The target is an Hsp70 family protein from Rhodobacterales.

Target sequence: MARQSRSLGIDFGTSNSAAGYLVDGQPRLVTMAPGQTTLPSTFFFDFETRRTLIGEGANRALIDGAEGRFMRALKRVLGTSLMHEPRQILNERTTFVAVIARFLAQIKAQAEAQAGAPFDHVLSGRPVVFHGVSDPREAQAQDDLRQCYLAAGFAHVDFMAEPEAAAIASPSVTAVNTSLKEWRACGNRARILSDTIDSR

Starting binder sequence: MDRIYRKLIEFVERNGSPDPDELKELREARKRGDYNKFQRVLMKYLSDAGDFSEEVEEEFDRLLLKFNLDVDEV

Co-folded model of the target and the binder:
């Protein structure tokens, strides 16, 4: 096995999420499903089976007409009072911290299965802006997401430095910047995120 | 509640050229309080509608979240 980073880069997006890590200094995207390097940021709470489905499984359940509660865009809940309010989902008392943590834990597990090694450190890509520049909820949103990563099983959580700092540190970030989505898909953010954490 | 169903239907009416059959299905689901059908048709509309501006998408996500929080589970 080639040398790989101990850090997993994760981009928890409103609509889609992605993850990556370094192998011999080169970025490698996590394959979320055959032919797919993104995971829809979606949830389906199935009323009949009492199971929580995420990503494509959630989307499939909705399209197939399963009875349940569909949720998306939980990134927008970060920093709001809703994050920590107890609620009943599938007859279990829970919070959105736990719900989002389940999603992140699946990404962690998928990455570890692909890499053949644990990731105890996450570098969360993007962005310090959850609700808007100068919105008072911004600091709380970042802290909420940190709690979600910790609940997902990461021992150490860091957030990506500002894009300006990342661009200075890695010229390849600038060259690949044709779109935010395409930039994430190329794994360049995961490499940059891993490099800032990996002290080797 | 019925208020959030109405707000979502108004969103659909304002933000695109909804398929008349989809709009009819949304109204029928609201009348019956059929959460699962309303949810299904709404997500199909979103998939078919294509790109919204960031501002419009944020409005939709806020309404959808409220919709999903106001429903009772079995």

All structures, and all verdicts on whether a substitution helped or hurt binding, were computed rather than measured.

## Step 1: D48->E, D61->W

On the binder's fourth helix, D61 formed salt bridges with target R72 and R76 and touched A73, while binder D48 had no stable contact. Predicted affinity increased, and both substitutions were kept.

W61 lay against target R76 and V77 and hydrogen-bonded to the backbone of R72 and A73. Binder E48 found no partner, so the tryptophan was the likelier cause, though it was not tested alone.

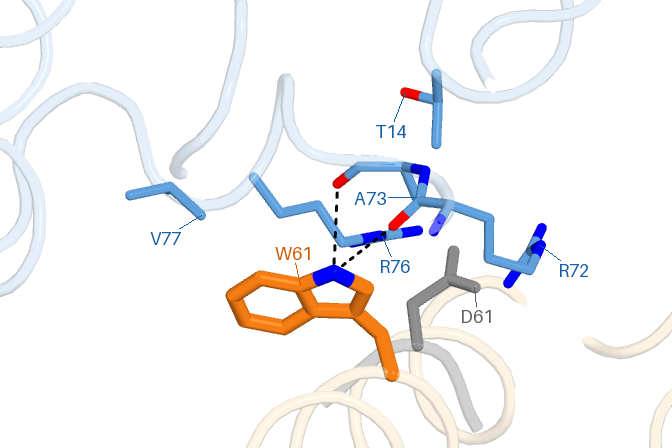
D61->W, with the old side chain in gray, the new one in orange, and target T14, R72, A73, R76 and V77 in blue. Only one of the repeated predictions is pictured each time, with dashes for its possible hydrogen bonds; the description keeps to bonds found in a majority of the models.

## Step 2: N36->D, Q39->L, V71->P

Binder N36 touched target E67, and binder V71 touched target R69. On the binder's third helix, Q39 rested against target L62 and F70 and hydrogen-bonded to the backbone of G68 and F70. The predicted effect was strongly negative, and the substitutions were dropped.

The model could not place this variant reliably. Leucine cannot make glutamine's side-chain hydrogen bonds, but any of the three changes may have contributed.

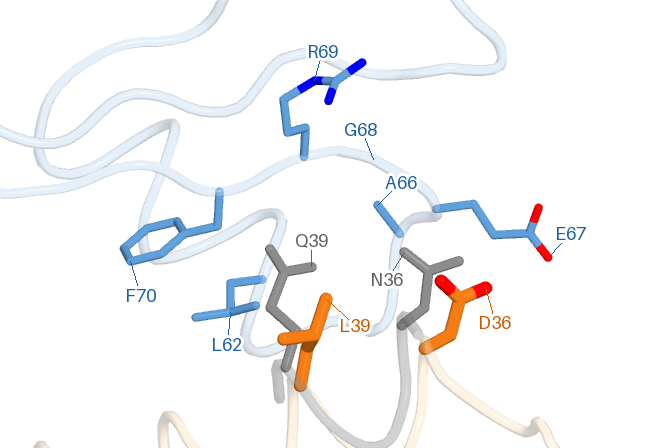
Q39->L and N36->D, overlaid on the earlier design's pose near target L62, E67, G68 and F70.

## Step 3: L42->A, M43->H, D72->K

Of these binder residues, only M43 consistently met the target, at L62 and F70. The modelled interface improved, making this the best design so far.

H43 contacted target F70 and R72, while binder K72 grazed target F47 and binder A42 had no steady partner. A polar ring may suit a site between an aromatic residue and an arginine, although its share of the gain was not isolated.

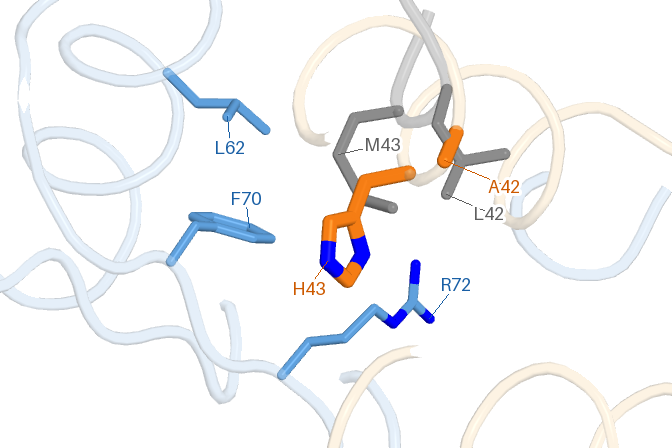
M43->H and L42->A, with target L62, F70 and R72.

## Step 4: S47->Q, L65->F, E73->K

Binder S47 only brushed target R72, as binder L65 did target V77, L82 and F96. In the binder's tail, E73 formed salt bridges with target R50 and R69, touched F47 and I89, and hydrogen-bonded to the backbone of L90 and N91. Predicted affinity decreased, and none of the substitutions was retained.

F65 settled against target L74, V77, L82 and F96, but binder Q47 and K73 made no lasting contact. Placing a positive charge near the target's arginines probably cost more than the added packing returned.

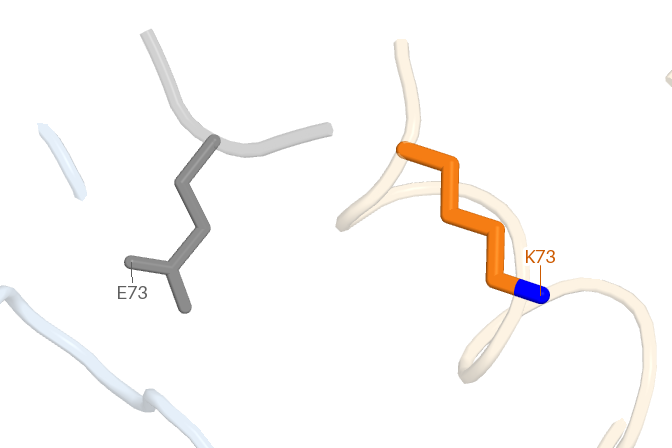
E73->K, with the old binder overlaid on the new pose and no target residue near enough to draw.

## Step 5: R40->N, A49->L, L69->Y

Binder R40 lay against target L62 and I63, and binder L69 against target R87; A49 had no stable contact. By the model, the variant was much less likely to bind, and it was discarded.

No dependable pose emerged, so contacts could not show which substitution was responsible.

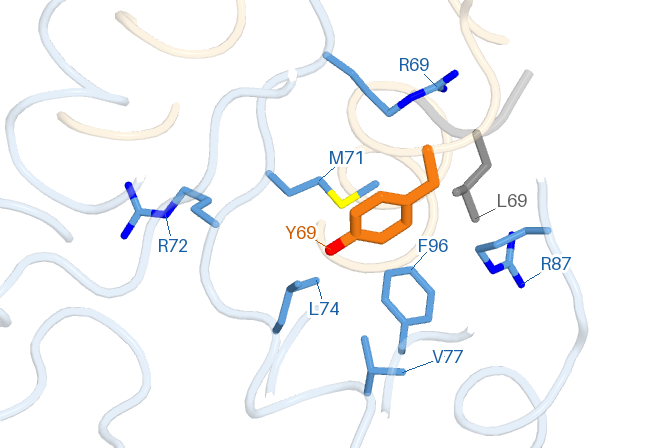
L69->Y, overlaid on the earlier design's pose near target M71, R87 and F96.

## Step 6: L69->W

This step changed only binder L69, the neighbour of target R87. Predicted affinity fell sharply, so leucine stayed.

W69 reached target M71, R87, I89, T95, F96 and V99, but binder E73 lost its salt bridge to target R69. The bulky ring may have displaced the nearby tail. Touching more of the target did not make a better design.

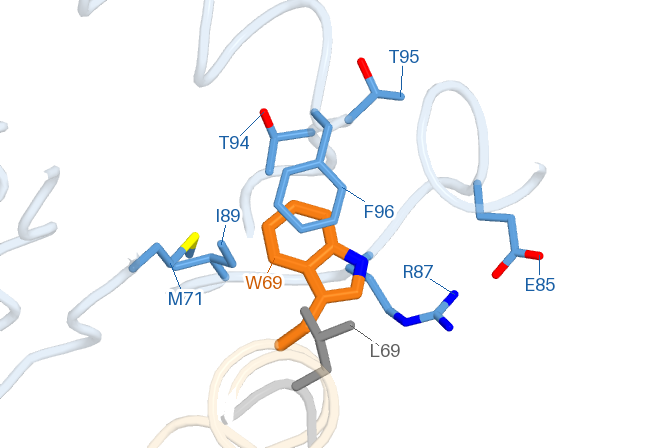
L69->W among target M71, R87, I89, T95 and F96.

## Step 7: N36->D

Binder N36, which rested on target E67, was now substituted alone. The predicted effect was large and negative, and the substitution was rejected.

The model found no convincing placement. Aspartate is about the size of asparagine but carries a negative charge, so repulsion from target E67 was the likely reason. This change alone could have accounted for step 2.

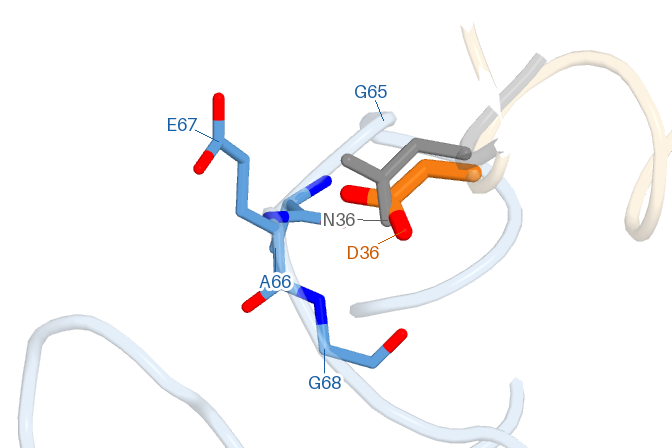
N36->D, overlaid on the earlier design's pose beside target G65, A66, E67 and G68.

## Step 8: N36->F

The same binder asparagine, still against target E67, was replaced with an aromatic residue. Predicted affinity increased, and F36 was carried forward.

The ring kept the contact with target E67 and added F47 and G68, while binder Q39 regained its packing against target F70. Phenylalanine probably covered more surface without bringing a charge near the glutamate.

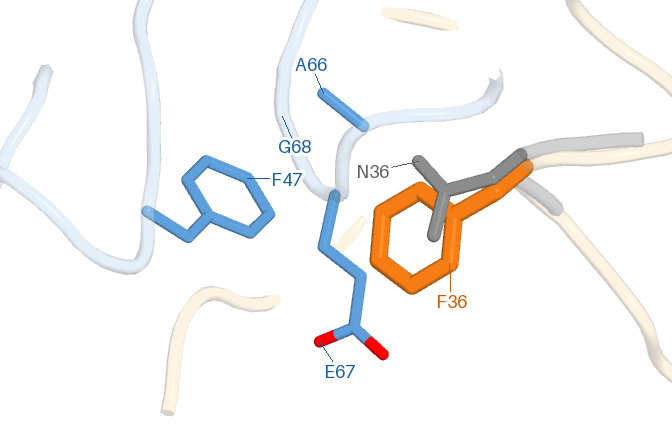
N36->F with target F47, A66, E67 and G68.

## Step 9: S47->D

In the best design so far, binder S47 had no persistent contact with the target. The substitution made binding more likely, by the model, and was kept.

D47 formed a salt bridge with target R72. Binder H43 also gained a hydrogen bond to that arginine and a contact with target L62. The acid may have helped to position the arginine beside the histidine.

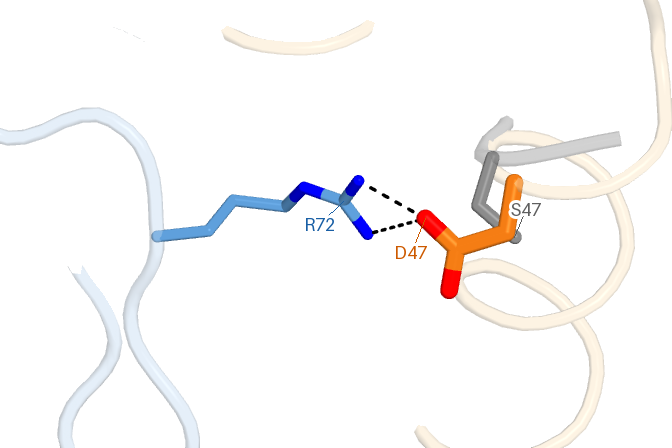
S47->D beside target R72.

## Step 10: H43->I

Binder H43 touched target L62, F70 and R72 and hydrogen-bonded to the last of these. With isoleucine the modelled interface deteriorated, so histidine remained.

I43 still met target L62 and F70 but lost R72 altogether. It resembled the original methionine in this respect, suggesting that the position benefited from reaching the arginine as well as the hydrophobic patch.

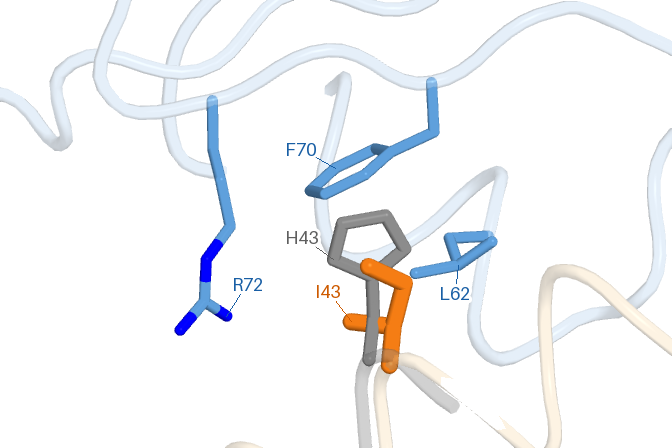
H43->I with target L62, F70 and R72.

## Step 11: L46->K, E57->L, E73->Q

Binder L46 leaned on target R72, binder E57 skimmed target R76, and binder E73 held its salt bridges to target R50 and R69. Predicted affinity dropped steeply, and all three substitutions were set aside.

The variant had no reliable pose. Each change made the binder more positive against an arginine-rich surface, a plausible shared cause.

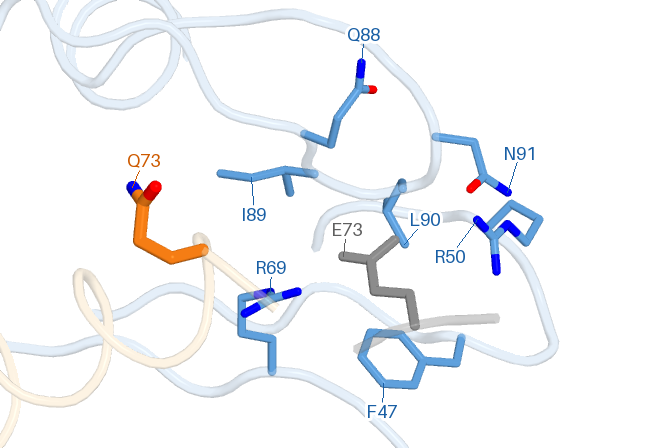
E73->Q, overlaid on the earlier design's pose near target F47, R50, R69, L90 and N91.

## Step 12: F36->L, Q39->R, L69->K

Binder F36 covered target F47, E67 and G68, binder Q39 bonded to the target backbone, and binder L69 touched target R87 and F96. The model rated the variant far less likely to bind, and it was not kept.

Its placement was uncertain. Added positive charge near the target's arginines, lost hydrogen bonds or the missing aromatic ring could each have mattered.

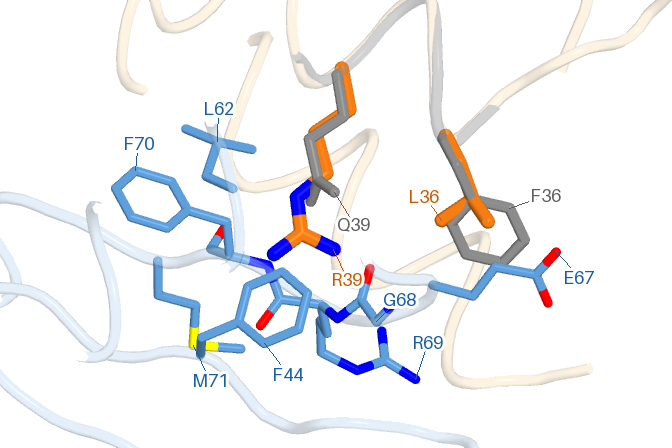
Q39->R and F36->L, overlaid on the earlier design's pose near target L62, E67, G68, R69 and F70.

## Step 13: Q39->M

Binder Q39 sat against target L62 and F70 and hydrogen-bonded to the backbone of G68 and F70. Replacing it alone had a strongly negative predicted effect, and glutamine was retained.

The model could not settle on a pose. Methionine is similar in length but lacks the amide, which both donates and accepts hydrogen bonds. Those bonds probably anchored the helix, consistent with the variants carrying leucine or arginine here.

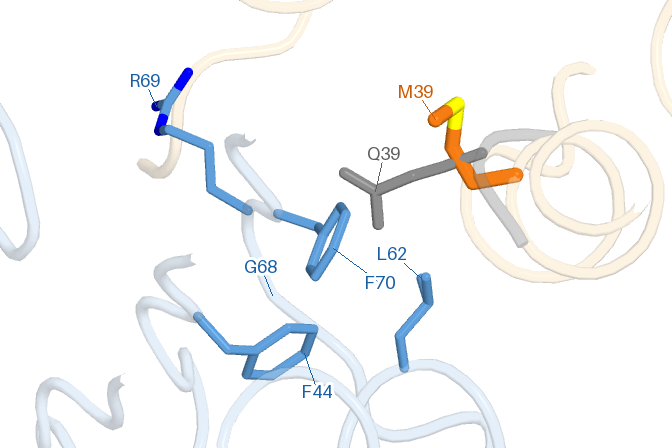
Q39->M, overlaid on the earlier design's pose near target F44, L62, G68, R69 and F70.

## Step 14: F36->L, L65->P, E73->D

Binder F36 and E73 both touched target F47, with the glutamate also bridging to target R50 and R69. Binder L65 lightly contacted target V77, L82 and F96. Predicted affinity decreased greatly, leaving the best design so far unchanged.

No trustworthy complex was obtained. Proline may have broken the fourth helix, aspartate may have been too short for its partners, or the loss of the ring may have hurt.

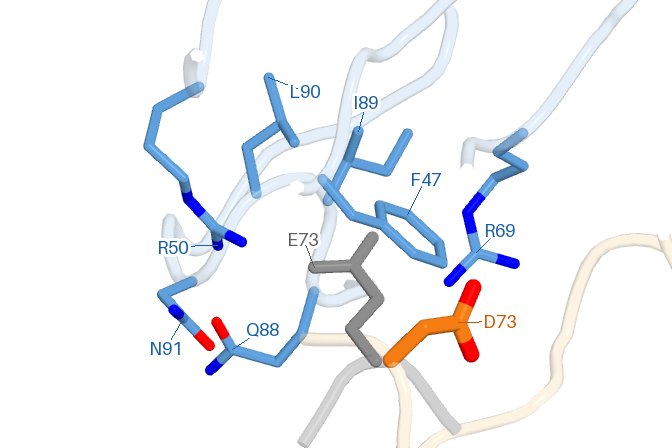
E73->D, overlaid on the earlier design's pose near target F47, R50, R69, L90 and N91.

## Step 15: Y35->M, W61->D, N68->A

Binder Y35 grazed target G68, and binder W61 lay across target R72, A73, R76 and V77. Binder N68 touched target R69 and M71 and hydrogen-bonded to R69 and the backbone of F70. The predicted effect was positive, and all three substitutions were kept.

D61 restored the original salt bridges to target R72 and R76. Binder A68 still touched target M71 and bonded through its backbone to target R69, while binder M35 had no steady contact. Target R72 gained a salt bridge with binder E57 but lost its polar bonds to binder H43 and D47. Since position 61 changed in opposite directions in two favourable steps, never alone, neither aspartate nor tryptophan was shown to be superior.

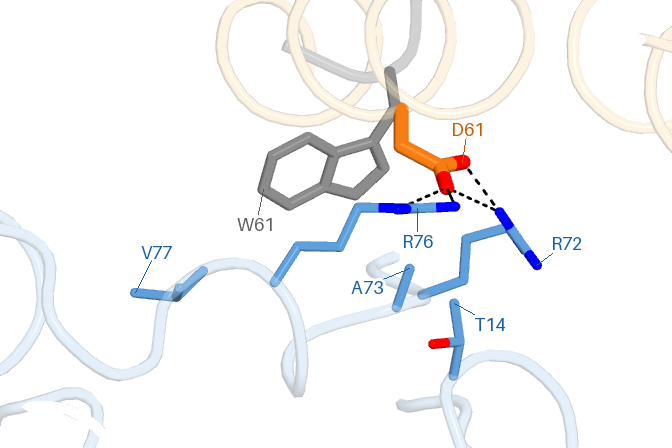
W61->D with target T14, R72, A73, R76 and V77.

## The final design

The design from step 15 was the best overall, with predicted affinity far above that of the start.

Final sequence: MDRIYRKLIEFVERNGSPDPDELKELREARKRGDMFKFQRVAHKYLDEAGDFSEEVEEEFDRLLLKFALDVKEV

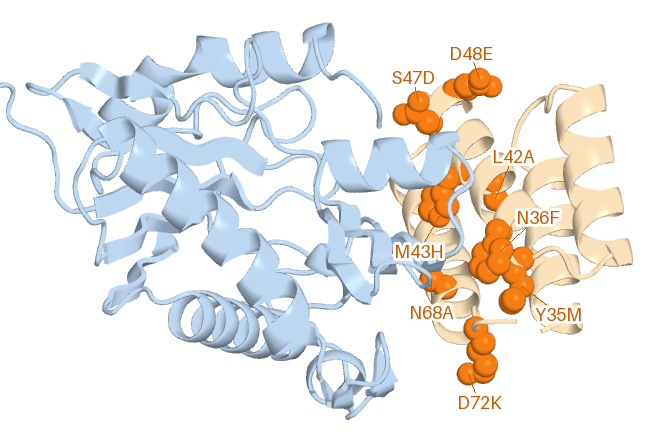
The whole final complex, with the target in pale blue, the binder in pale orange, and side chains that differ from the start as orange spheres.

## What the target wants

On the binder's third helix, the predictions favoured an aromatic ring at 36 against target F47, glutamine at 39 to bond with the backbone of target G68 and F70, and histidine at 43 to span target L62, F70 and R72. Binder R40 and L46 supplied further packing.

They also favoured acids facing the target's arginines. Binder E54, E57 and D61 paired with target R72 or R76, and binder E73 with target R50. Aspartate at binder position 47 helped when introduced, although its salt bridge did not persist. At 68, alanine was enough to keep a backbone hydrogen bond and a contact with target M71.

Single substitutions in the binder argued against an acid at 36, loss of the amide at 39, isoleucine at 43 and tryptophan at 69. Combined substitutions argued, less certainly, against replacing E73, adding positive charge opposite the arginines, or putting proline in the fourth helix.